# Fitting an antibody to a mixed surface on a DUF2171 protein

A surface that mixes greasy side chains with acidic ones poses an awkward chemical problem. A binder has to cover the hydrophobic parts without stripping water from charged groups and leaving them with no partner. The antibody Fv described here faced such a site on a DUF2171 domain-containing protein from Gammaproteobacteria. All structures and outcomes below were computed, and none was measured in an experiment.

Target sequence: MNYIDGQTAMVGDEVLIDGRHKGIVVACIDSGQYTAQYPQSEWAYLVEGTLIDTDFGGLIHYKNSANESIALVKRGVNL

Starting antibody: VH: QVQLVQSGAEVKKPGASVKVSCKAFGYTSKPAYDHWVRQAPGQGLEWVGWIYPNSGHTNYAQKFQGRVTMTRDTSISTAYMELSRLRSDDTAVYYCARYYFTPDFLQIWGQGTMVTVSS VL: DIQMTQSPSSVSASVGDRVTIACRASESVSYGFNWYQQRPGKAPQLLIYAADSLASGVPSRFSGSGSGTDFTLTINSLQPEDFATYYCQQHRNHTYTFGGGTKLEIK

Structure prediction before any mutation:
């Protein structure tokens, strides 16, 4: 999944969704990036997209075809 | 398209346990939590807890900690809520609800199961 | 647990009226906040999510506002089918708490 500026999503990223809502990327299913809290064995079944822990809805799965505008705010450190 | 169908009404005595089932019909690969919410007659909604079916991980409201157990059987697409040491104030309709964590915030609710606790 | 205080507990209004219902959280929930409609004898239905976003199929006469601790639901031009009980809910930090409900009665 790419952000609106064309950068590839990475675990630990802080993002802004639709210009107003904050989130943290916790798994990147497309690129095979997972964490201990969001392991591949539990989450790879979603096939594509990105898991973002959001300030408005908790965990949300965004498909690559999602209409939402997702912008990188800051690259994170390892979580 | 997805429907949740709950088990039938139950009548229990104080001190007993009840286990309510919630079977999902229809297929989707969308990610979701299965929630349980109860409503005593003439009263408001009360969240009991949720289970994440893929891991079996649960989170219960503090009021029910130690009395509620949520489980699932993924082979038959069914979630369960068991409430023990029943009291008369546990008399309520118990709803299961599937909360999808997709951007559309889709929710599917079961029809409810009346549990009556009386001597 | 986060406590949700909903007011008023009931309101009587006429078709065409504007009705406002308030909900306060005991601590900030940011936008982790929903409104539900429950018609008599039915399961609840999601009305508004993320404090101000309409759920699918919800008429535009419904609107939500607020963030953090203070939230409002507004119904513009009340219709007969809006006779129901309305619940707020917080869901920050993966816990879920409903408000006490507001029963909307048509005069």
């Amino acid at each position: 999944m790419n952000y609106i500026d064309g950068q590839t999503a990475m675990v630990g990223d802080e993002v802004l969704i639709d210009g107003r809502h904050k989130g943290i990327v916790v798994a990147c299913i497309d690129s095979g990036q997972y964490t201990a809290q969001y392991p591949q064995s539990e989450w790879a079944y979603l096939v594509e997209g990105t898991l973002i822990d959001t300030d408005f809805g908790g965990l949300i799965h965004y498909k690559n075809s999602a209409n939402e505008s997702i912008a990188l705010v800051k690259r994170g450190v390892n979580l | 398209q997805v429907q949740l169908v709950q088990s039938g009404a139950e009548v229990k005595k104080p001190g007993a346990s009840v286990k309510v089932s919630c079977k999902a019909f229809g297929y989707t690969s969308k990610p979701a939590y299965d929630h349980w919410v109860r409503q005593a007659p003439g009263q408001g909604l009360e969240w009991v807890g949720w289970i994440y079916p893929n891991s079996g991980h649960t989170n219960y409201a503090q009021k029910f900690q130690g009395r509620v157990t949520m489980t699932r059987d993924t082979s038959i697409s069914t979630a369960y809520m068991e409430l023990s040491r029943l009291r008369s104030d546990d008399t309520a309709v118990y709803y299961c609800a599937r909360y999808y964590f997709t951007p559309d915030f889709l929710q599917i609710w079961g029809q409810g199961t009346m549990v009556t606790v009386s001597s | 647990d986060i406590q949700m205080t909903q007011s008023p507990s009931s309101v009587s209004a006429s078709v065409g009226d504007r009705v406002t219902i308030a909900c306060r959280a005991s601590e900030s929930v940011s936008y982790g906040f929903n409104w539900y409609q429950q018609r008599p004898g039915k399961a609840p239905q999601l009305l508004i999510y993320a404090a101000d976003s309409l759920a699918s199929g919800v008429p535009s006469r419904f609107s939500g506002s607020g963030s953090g601790t203070d939230f409002t639901l507004t119904i513009n031009s009340l219709q007969p089918e809006d006779f129901a009980t309305y619940y707020c809910q917080q869901h920050r930090n993966h816990t879920y708490t409903f408000g006490g409900g507001t029963k909307l009665e048509i005069k």

Residues are numbered sequentially along each chain, without an antibody numbering scheme. In the starting model, the heavy chain met a helical stretch around target Trp43 and a strand around target Ile60, while the light chain lay against the loop carrying target Asp55 and Phe56. Each trial made one change to the current lead, the best design up to that point.

## 1. Heavy p.Ser55Asp

Replacing heavy Ser55 in CDR-H2 with aspartate was predicted to be harmful. The serine had rested against target Glu42, and the aspartate put a second negative charge beside that carboxylate. Repulsion was a plausible cause, and the starting design remained the current lead.

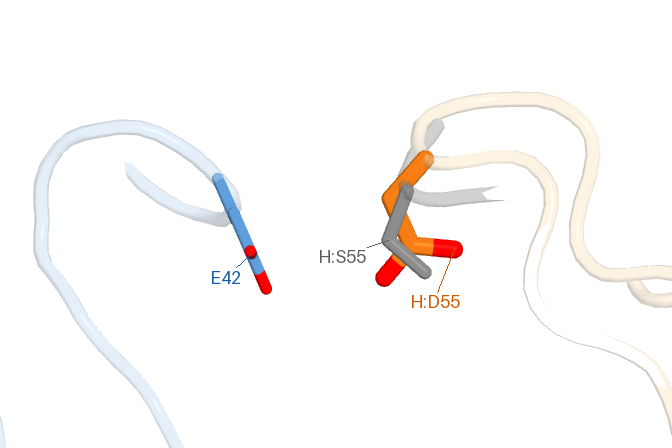
Heavy p.Ser55Asp beside target Glu42, with the old side chain in gray, the new one in orange and the target in blue. Throughout, dashed lines are the polar contacts of just the one model drawn; some don't hold up in repeat predictions, and the text doesn't count them.

## 2. Heavy p.Asn54His

With histidine in place of heavy Asn54, predicted affinity increased. Asparagine had leaned on target Tyr45. Histidine kept that contact, reached target Glu42 and hydrogen-bonded to its backbone, while heavy Phe101 gained packing against target His61. The polar ring probably spanned this part of the helix better than the shorter amide. This variant became the current lead.

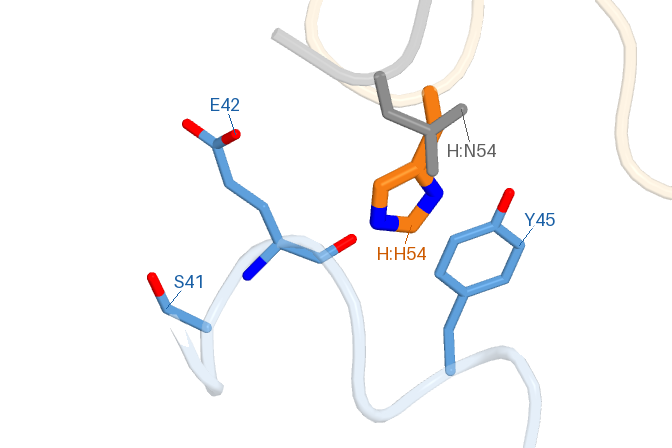
Heavy p.Asn54His with target Ser41, Glu42 and Tyr45.

## 3. Light p.Ala50Phe

Changing light Ala50 in CDR-L2 to phenylalanine made the antibody far less likely to bind, by the model. Alanine's methyl group had sat against target Phe56. The variant could not be placed reliably on the target, so its contacts were unknown, though a ring may simply have been too large for the space. Alanine was kept.

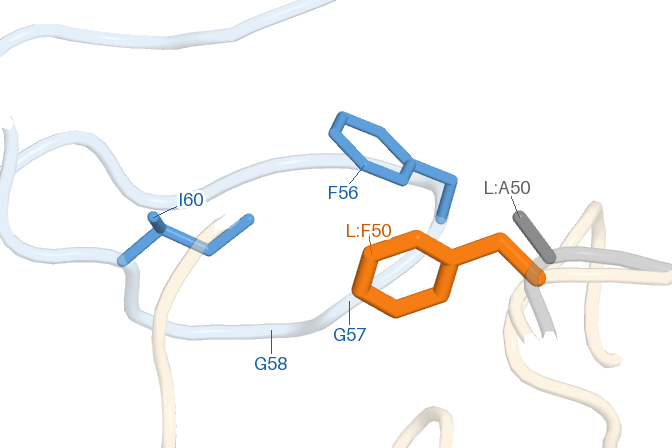
Light p.Ala50Phe laid onto the earlier design's pose, with target Phe56, Gly57, Gly58 and Ile60.

## 4. Heavy p.Ser55Arg

Arginine at heavy position 55 lowered predicted affinity. Like serine it touched target Glu42, but it formed no salt bridge there and instead hydrogen-bonded to the backbone of target Ser41. Next door, heavy His54 lost both its packing and its hydrogen bond with Glu42. Since either charge had fared poorly, the position seemed to suit a small, neutral residue, and serine stayed.

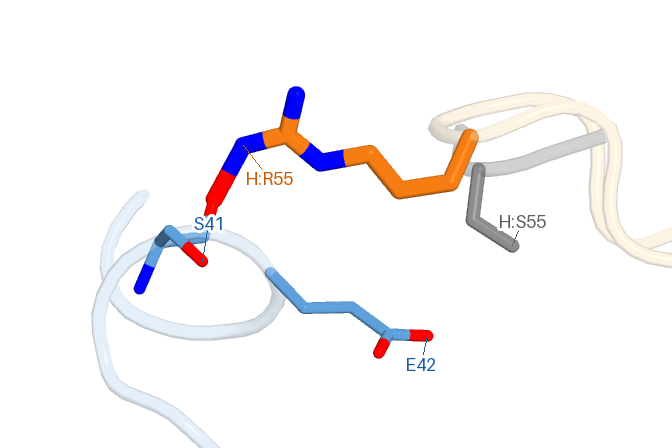
Heavy p.Ser55Arg with target Ser41 and Glu42.

## 5. Heavy p.Phe101Leu

Swapping heavy Phe101 in CDR-H3 for leucine was predicted to be helpful. Leucine preserved the packing against target Trp43 and Leu59 and the main-chain hydrogen bond with target His61, although it no longer packed against that histidine. Elsewhere, light Arg92 came into contact with target Asp55, and heavy His54 lost its bond to the target Glu42 backbone.

A smaller, branched side chain may have fitted this hydrophobic patch more comfortably, though the contacts alone did not establish that. Leu101 joined His54 in the current lead.

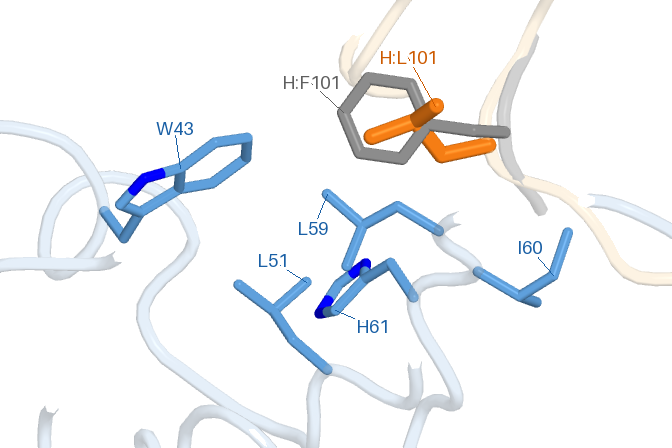
Heavy p.Phe101Leu with target Trp43, Leu51, Leu59, Ile60 and His61.

## 6. Heavy p.His57Lys

Lysine in place of heavy His57 in CDR-H2 left predicted affinity about the same. Both residues lay against target Glu42, histidine with a hydrogen bond and lysine with a salt bridge. The cost of desolvating and ordering a flexible, charged side chain may have offset the attraction. The current lead retained histidine.

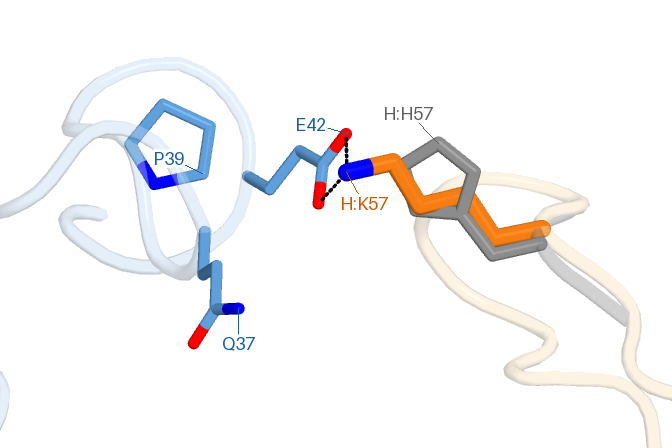
Heavy p.His57Lys with target Gln37, Pro39 and Glu42.

## 7. Heavy p.Tyr52Phe

Turning heavy Tyr52 in CDR-H2 into phenylalanine was predicted to be harmless, with no clear gain. Removing the hydroxyl ended a hydrogen bond to target Tyr45, but the ring still pressed against target Trp43. Heavy His57 and light Arg92 also lost their packing against target Glu42 and Asp55, respectively. The hydroxyl appeared dispensable, but the change was not carried forward.

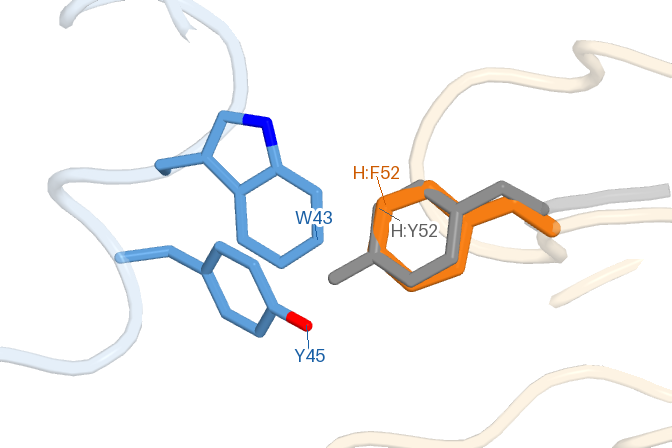
Heavy p.Tyr52Phe with target Trp43 and Tyr45.

## 8. Light p.His94Arg

With arginine replacing light His94 in CDR-L3, the antibody was about as likely to bind, by the model. Histidine had only grazed target Asp53, Gly58 and Leu59, whereas arginine reached target Tyr38 with a hydrogen bond. Such bonds often just replace bonds to water, which could explain the even result. His94 remained.

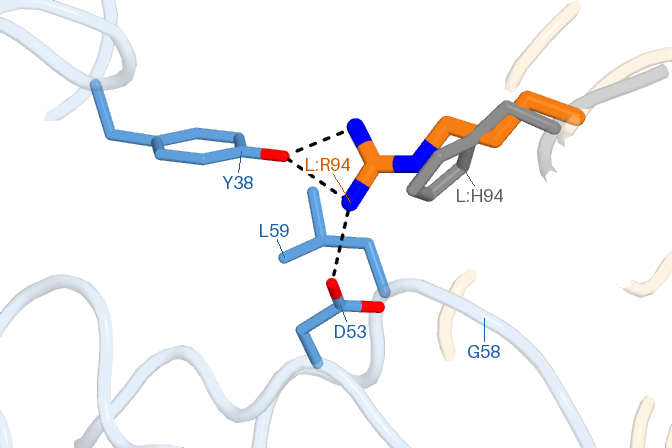
Light p.His94Arg with target Tyr38, Asp53, Gly58 and Leu59.

## 9. Light p.Ser30Thr

When light Ser30 in CDR-L1 became threonine, predicted affinity decreased. Serine had hydrogen-bonded to target Asp55, and threonine bonded to that residue's backbone instead. Light Arg92 lost its packing against Asp55, as did heavy His57 against target Glu42. The extra methyl group may have steered the hydroxyl into a less useful position, and the change was dropped.

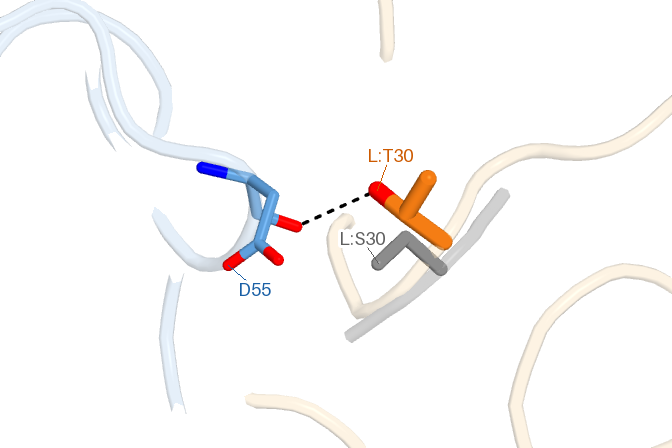
Light p.Ser30Thr beside target Asp55.

## 10. Heavy p.Pro31Phe

Phenylalanine in place of heavy Pro31 in CDR-H1 was predicted to be very harmful. Proline had nestled against target Leu46 and His61. The aromatic ring kept both contacts and extended to target Trp43 and Leu59, the very residues with which heavy Leu101 now lost contact. Heavy His54 regained its bond to the target Glu42 backbone, but that did not rescue the design.

The ring seemed to compete with Leu101 for the same patch, and losing proline's rigidity may have added to the cost. Proline was retained.

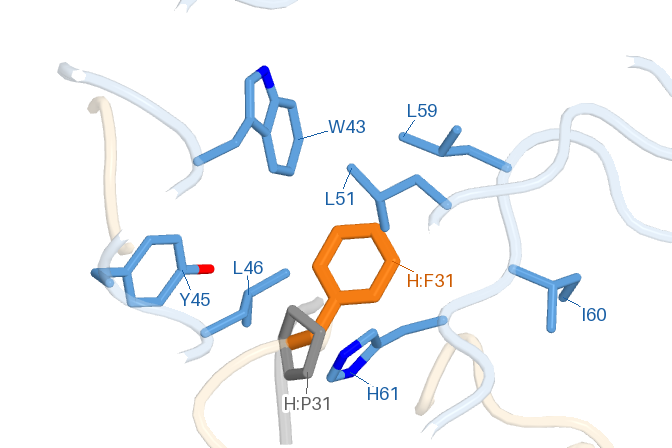
Heavy p.Pro31Phe with target residues including Trp43, Leu46, Leu59 and His61.

## 11. Light p.Gly32Ser

Substituting serine for light Gly32 in CDR-L1 left predicted affinity essentially unchanged. The main-chain hydrogen bond with target Asp55 survived, and the new hydroxyl added a bond to the same residue's backbone. Light Arg92, however, no longer packed against Asp55. Gain and loss may have cancelled, and the current lead kept glycine.

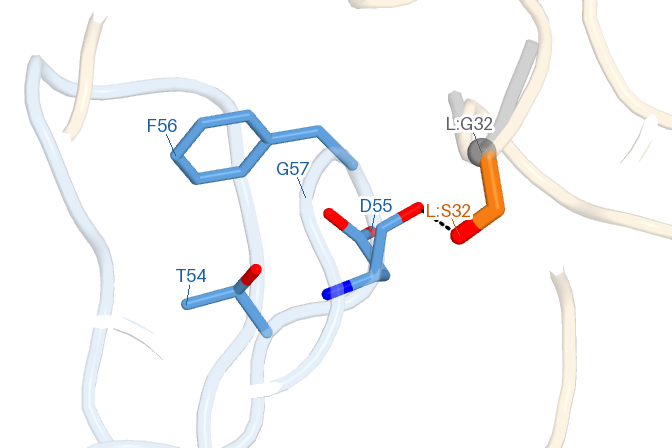
Light p.Gly32Ser with target Thr54, Asp55, Phe56 and Gly57.

## 12. Heavy p.Phe105Gly

Cutting heavy Phe105 in CDR-H3 back to glycine made the antibody more likely to bind, by the model. In the current lead, the ring had rested only on target Gly57. Glycine made no lasting contact itself, but heavy Leu101 now reached target Ile60, heavy Pro103 met target Phe56, and light His94 hydrogen-bonded to target Asp53.

Less bulk, or a more flexible backbone, probably let the surrounding residues settle against the target. Gly105 was carried forward with His54 and Leu101.

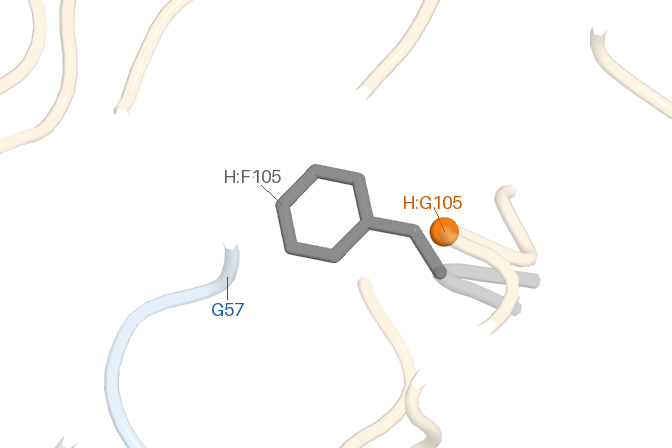
Heavy p.Phe105Gly beside target Gly57.

## 13. Heavy p.His54Leu

With leucine replacing heavy His54, predicted affinity was lower. Both side chains lay against target Glu42 and Tyr45, but in the variant heavy His57 lost its packing against Glu42. Histidine had now outranked both asparagine and leucine, suggesting that a flat, polar ring suited a spot between an acid and an aromatic residue. It stayed in place.

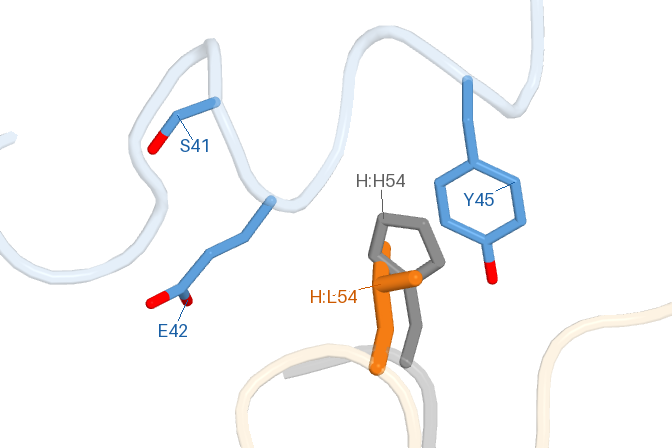
Heavy p.His54Leu with target Ser41, Glu42 and Tyr45.

## 14. Light p.Ser30Lys

Exchanging light Ser30 for lysine was predicted to be harmful. Serine had both touched and hydrogen-bonded to target Asp55, whereas lysine only touched it, forming no salt bridge. Also lost were the packing of heavy Leu101 against target Ile60, that of light Arg92 against Asp55, and the bond from light His94 to target Asp53. Together with the threonine result, this pointed to a need for a compact, well-placed hydroxyl, and serine was kept.

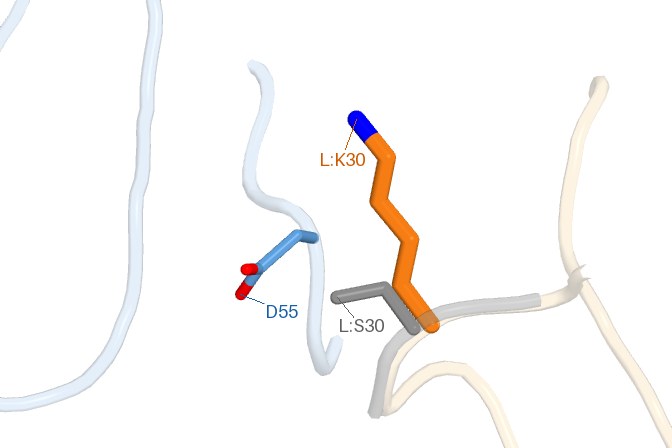
Light p.Ser30Lys beside target Asp55.

## 15. Heavy p.Thr102Ile

Isoleucine in place of heavy Thr102 in CDR-H3 decreased predicted affinity. Either residue merely brushed target Ile60, so their own contacts did not explain the difference. Neighboring heavy Leu101 did lose its packing against Ile60, hinting at a shift in the loop. The change was not adopted.

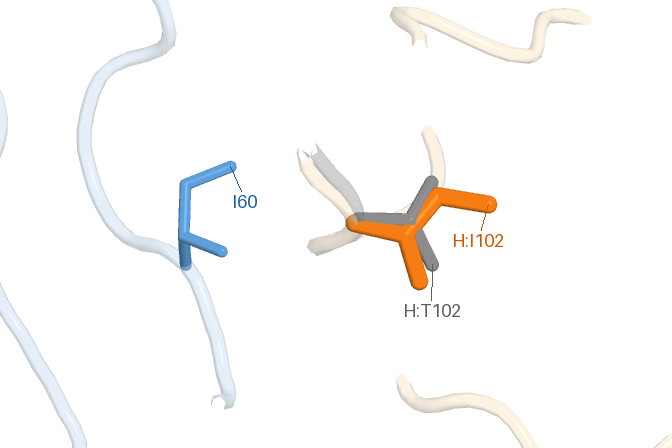
Heavy p.Thr102Ile beside target Ile60.

## The resulting design

The best design overall carried heavy p.Asn54His/p.Phe101Leu/p.Phe105Gly with an unchanged light chain. Its predicted affinity was far higher than that of the start, and its interface was modelled with confidence.

Final antibody: VH: QVQLVQSGAEVKKPGASVKVSCKAFGYTSKPAYDHWVRQAPGQGLEWVGWIYPHSGHTNYAQKFQGRVTMTRDTSISTAYMELSRLRSDDTAVYYCARYYLTPDGLQIWGQGTMVTVSS VL: DIQMTQSPSSVSASVGDRVTIACRASESVSYGFNWYQQRPGKAPQLLIYAADSLASGVPSRFSGSGSGTDFTLTINSLQPEDFATYYCQQHRNHTYTFGGGTKLEIK

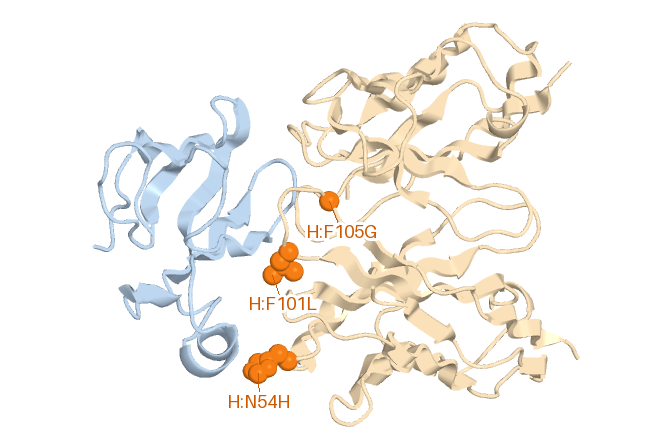
The whole final complex, with the target in pale blue, the antibody in pale orange and the side chains that differ from the start as orange spheres.

## What this target wants from a binder

On the hydrophobic patch, the predictions favored nonpolar side chains of moderate size. Heavy Leu101 covered target Trp43, Leu59 and Ile60 while bonding through its backbone to target His61. Heavy Pro31 met target Leu46 and His61, and heavy Pro103 met target Phe56, Ile60, Tyr62 and Glu68. At heavy position 52, either tyrosine or phenylalanine served against target Trp43.

Around the acids, they favored well-placed polar groups. Target Glu42 was matched by heavy His54, a small Ser55, and histidine or lysine at position 57. Target Asp55 was held by the light Ser30 hydroxyl and the backbones of light Tyr31 and Gly32. Light His94 bonded to target Asp53, and light Asp52 formed a salt bridge with target Arg20.

The predictions argued against phenylalanine at heavy 31 or light 50, isoleucine at heavy 102, and charged replacements for the serines at heavy 55 and light 30. At heavy 105 they preferred glycine to a ring, apparently because leaving room for its neighbors was worth more than a contact of its own.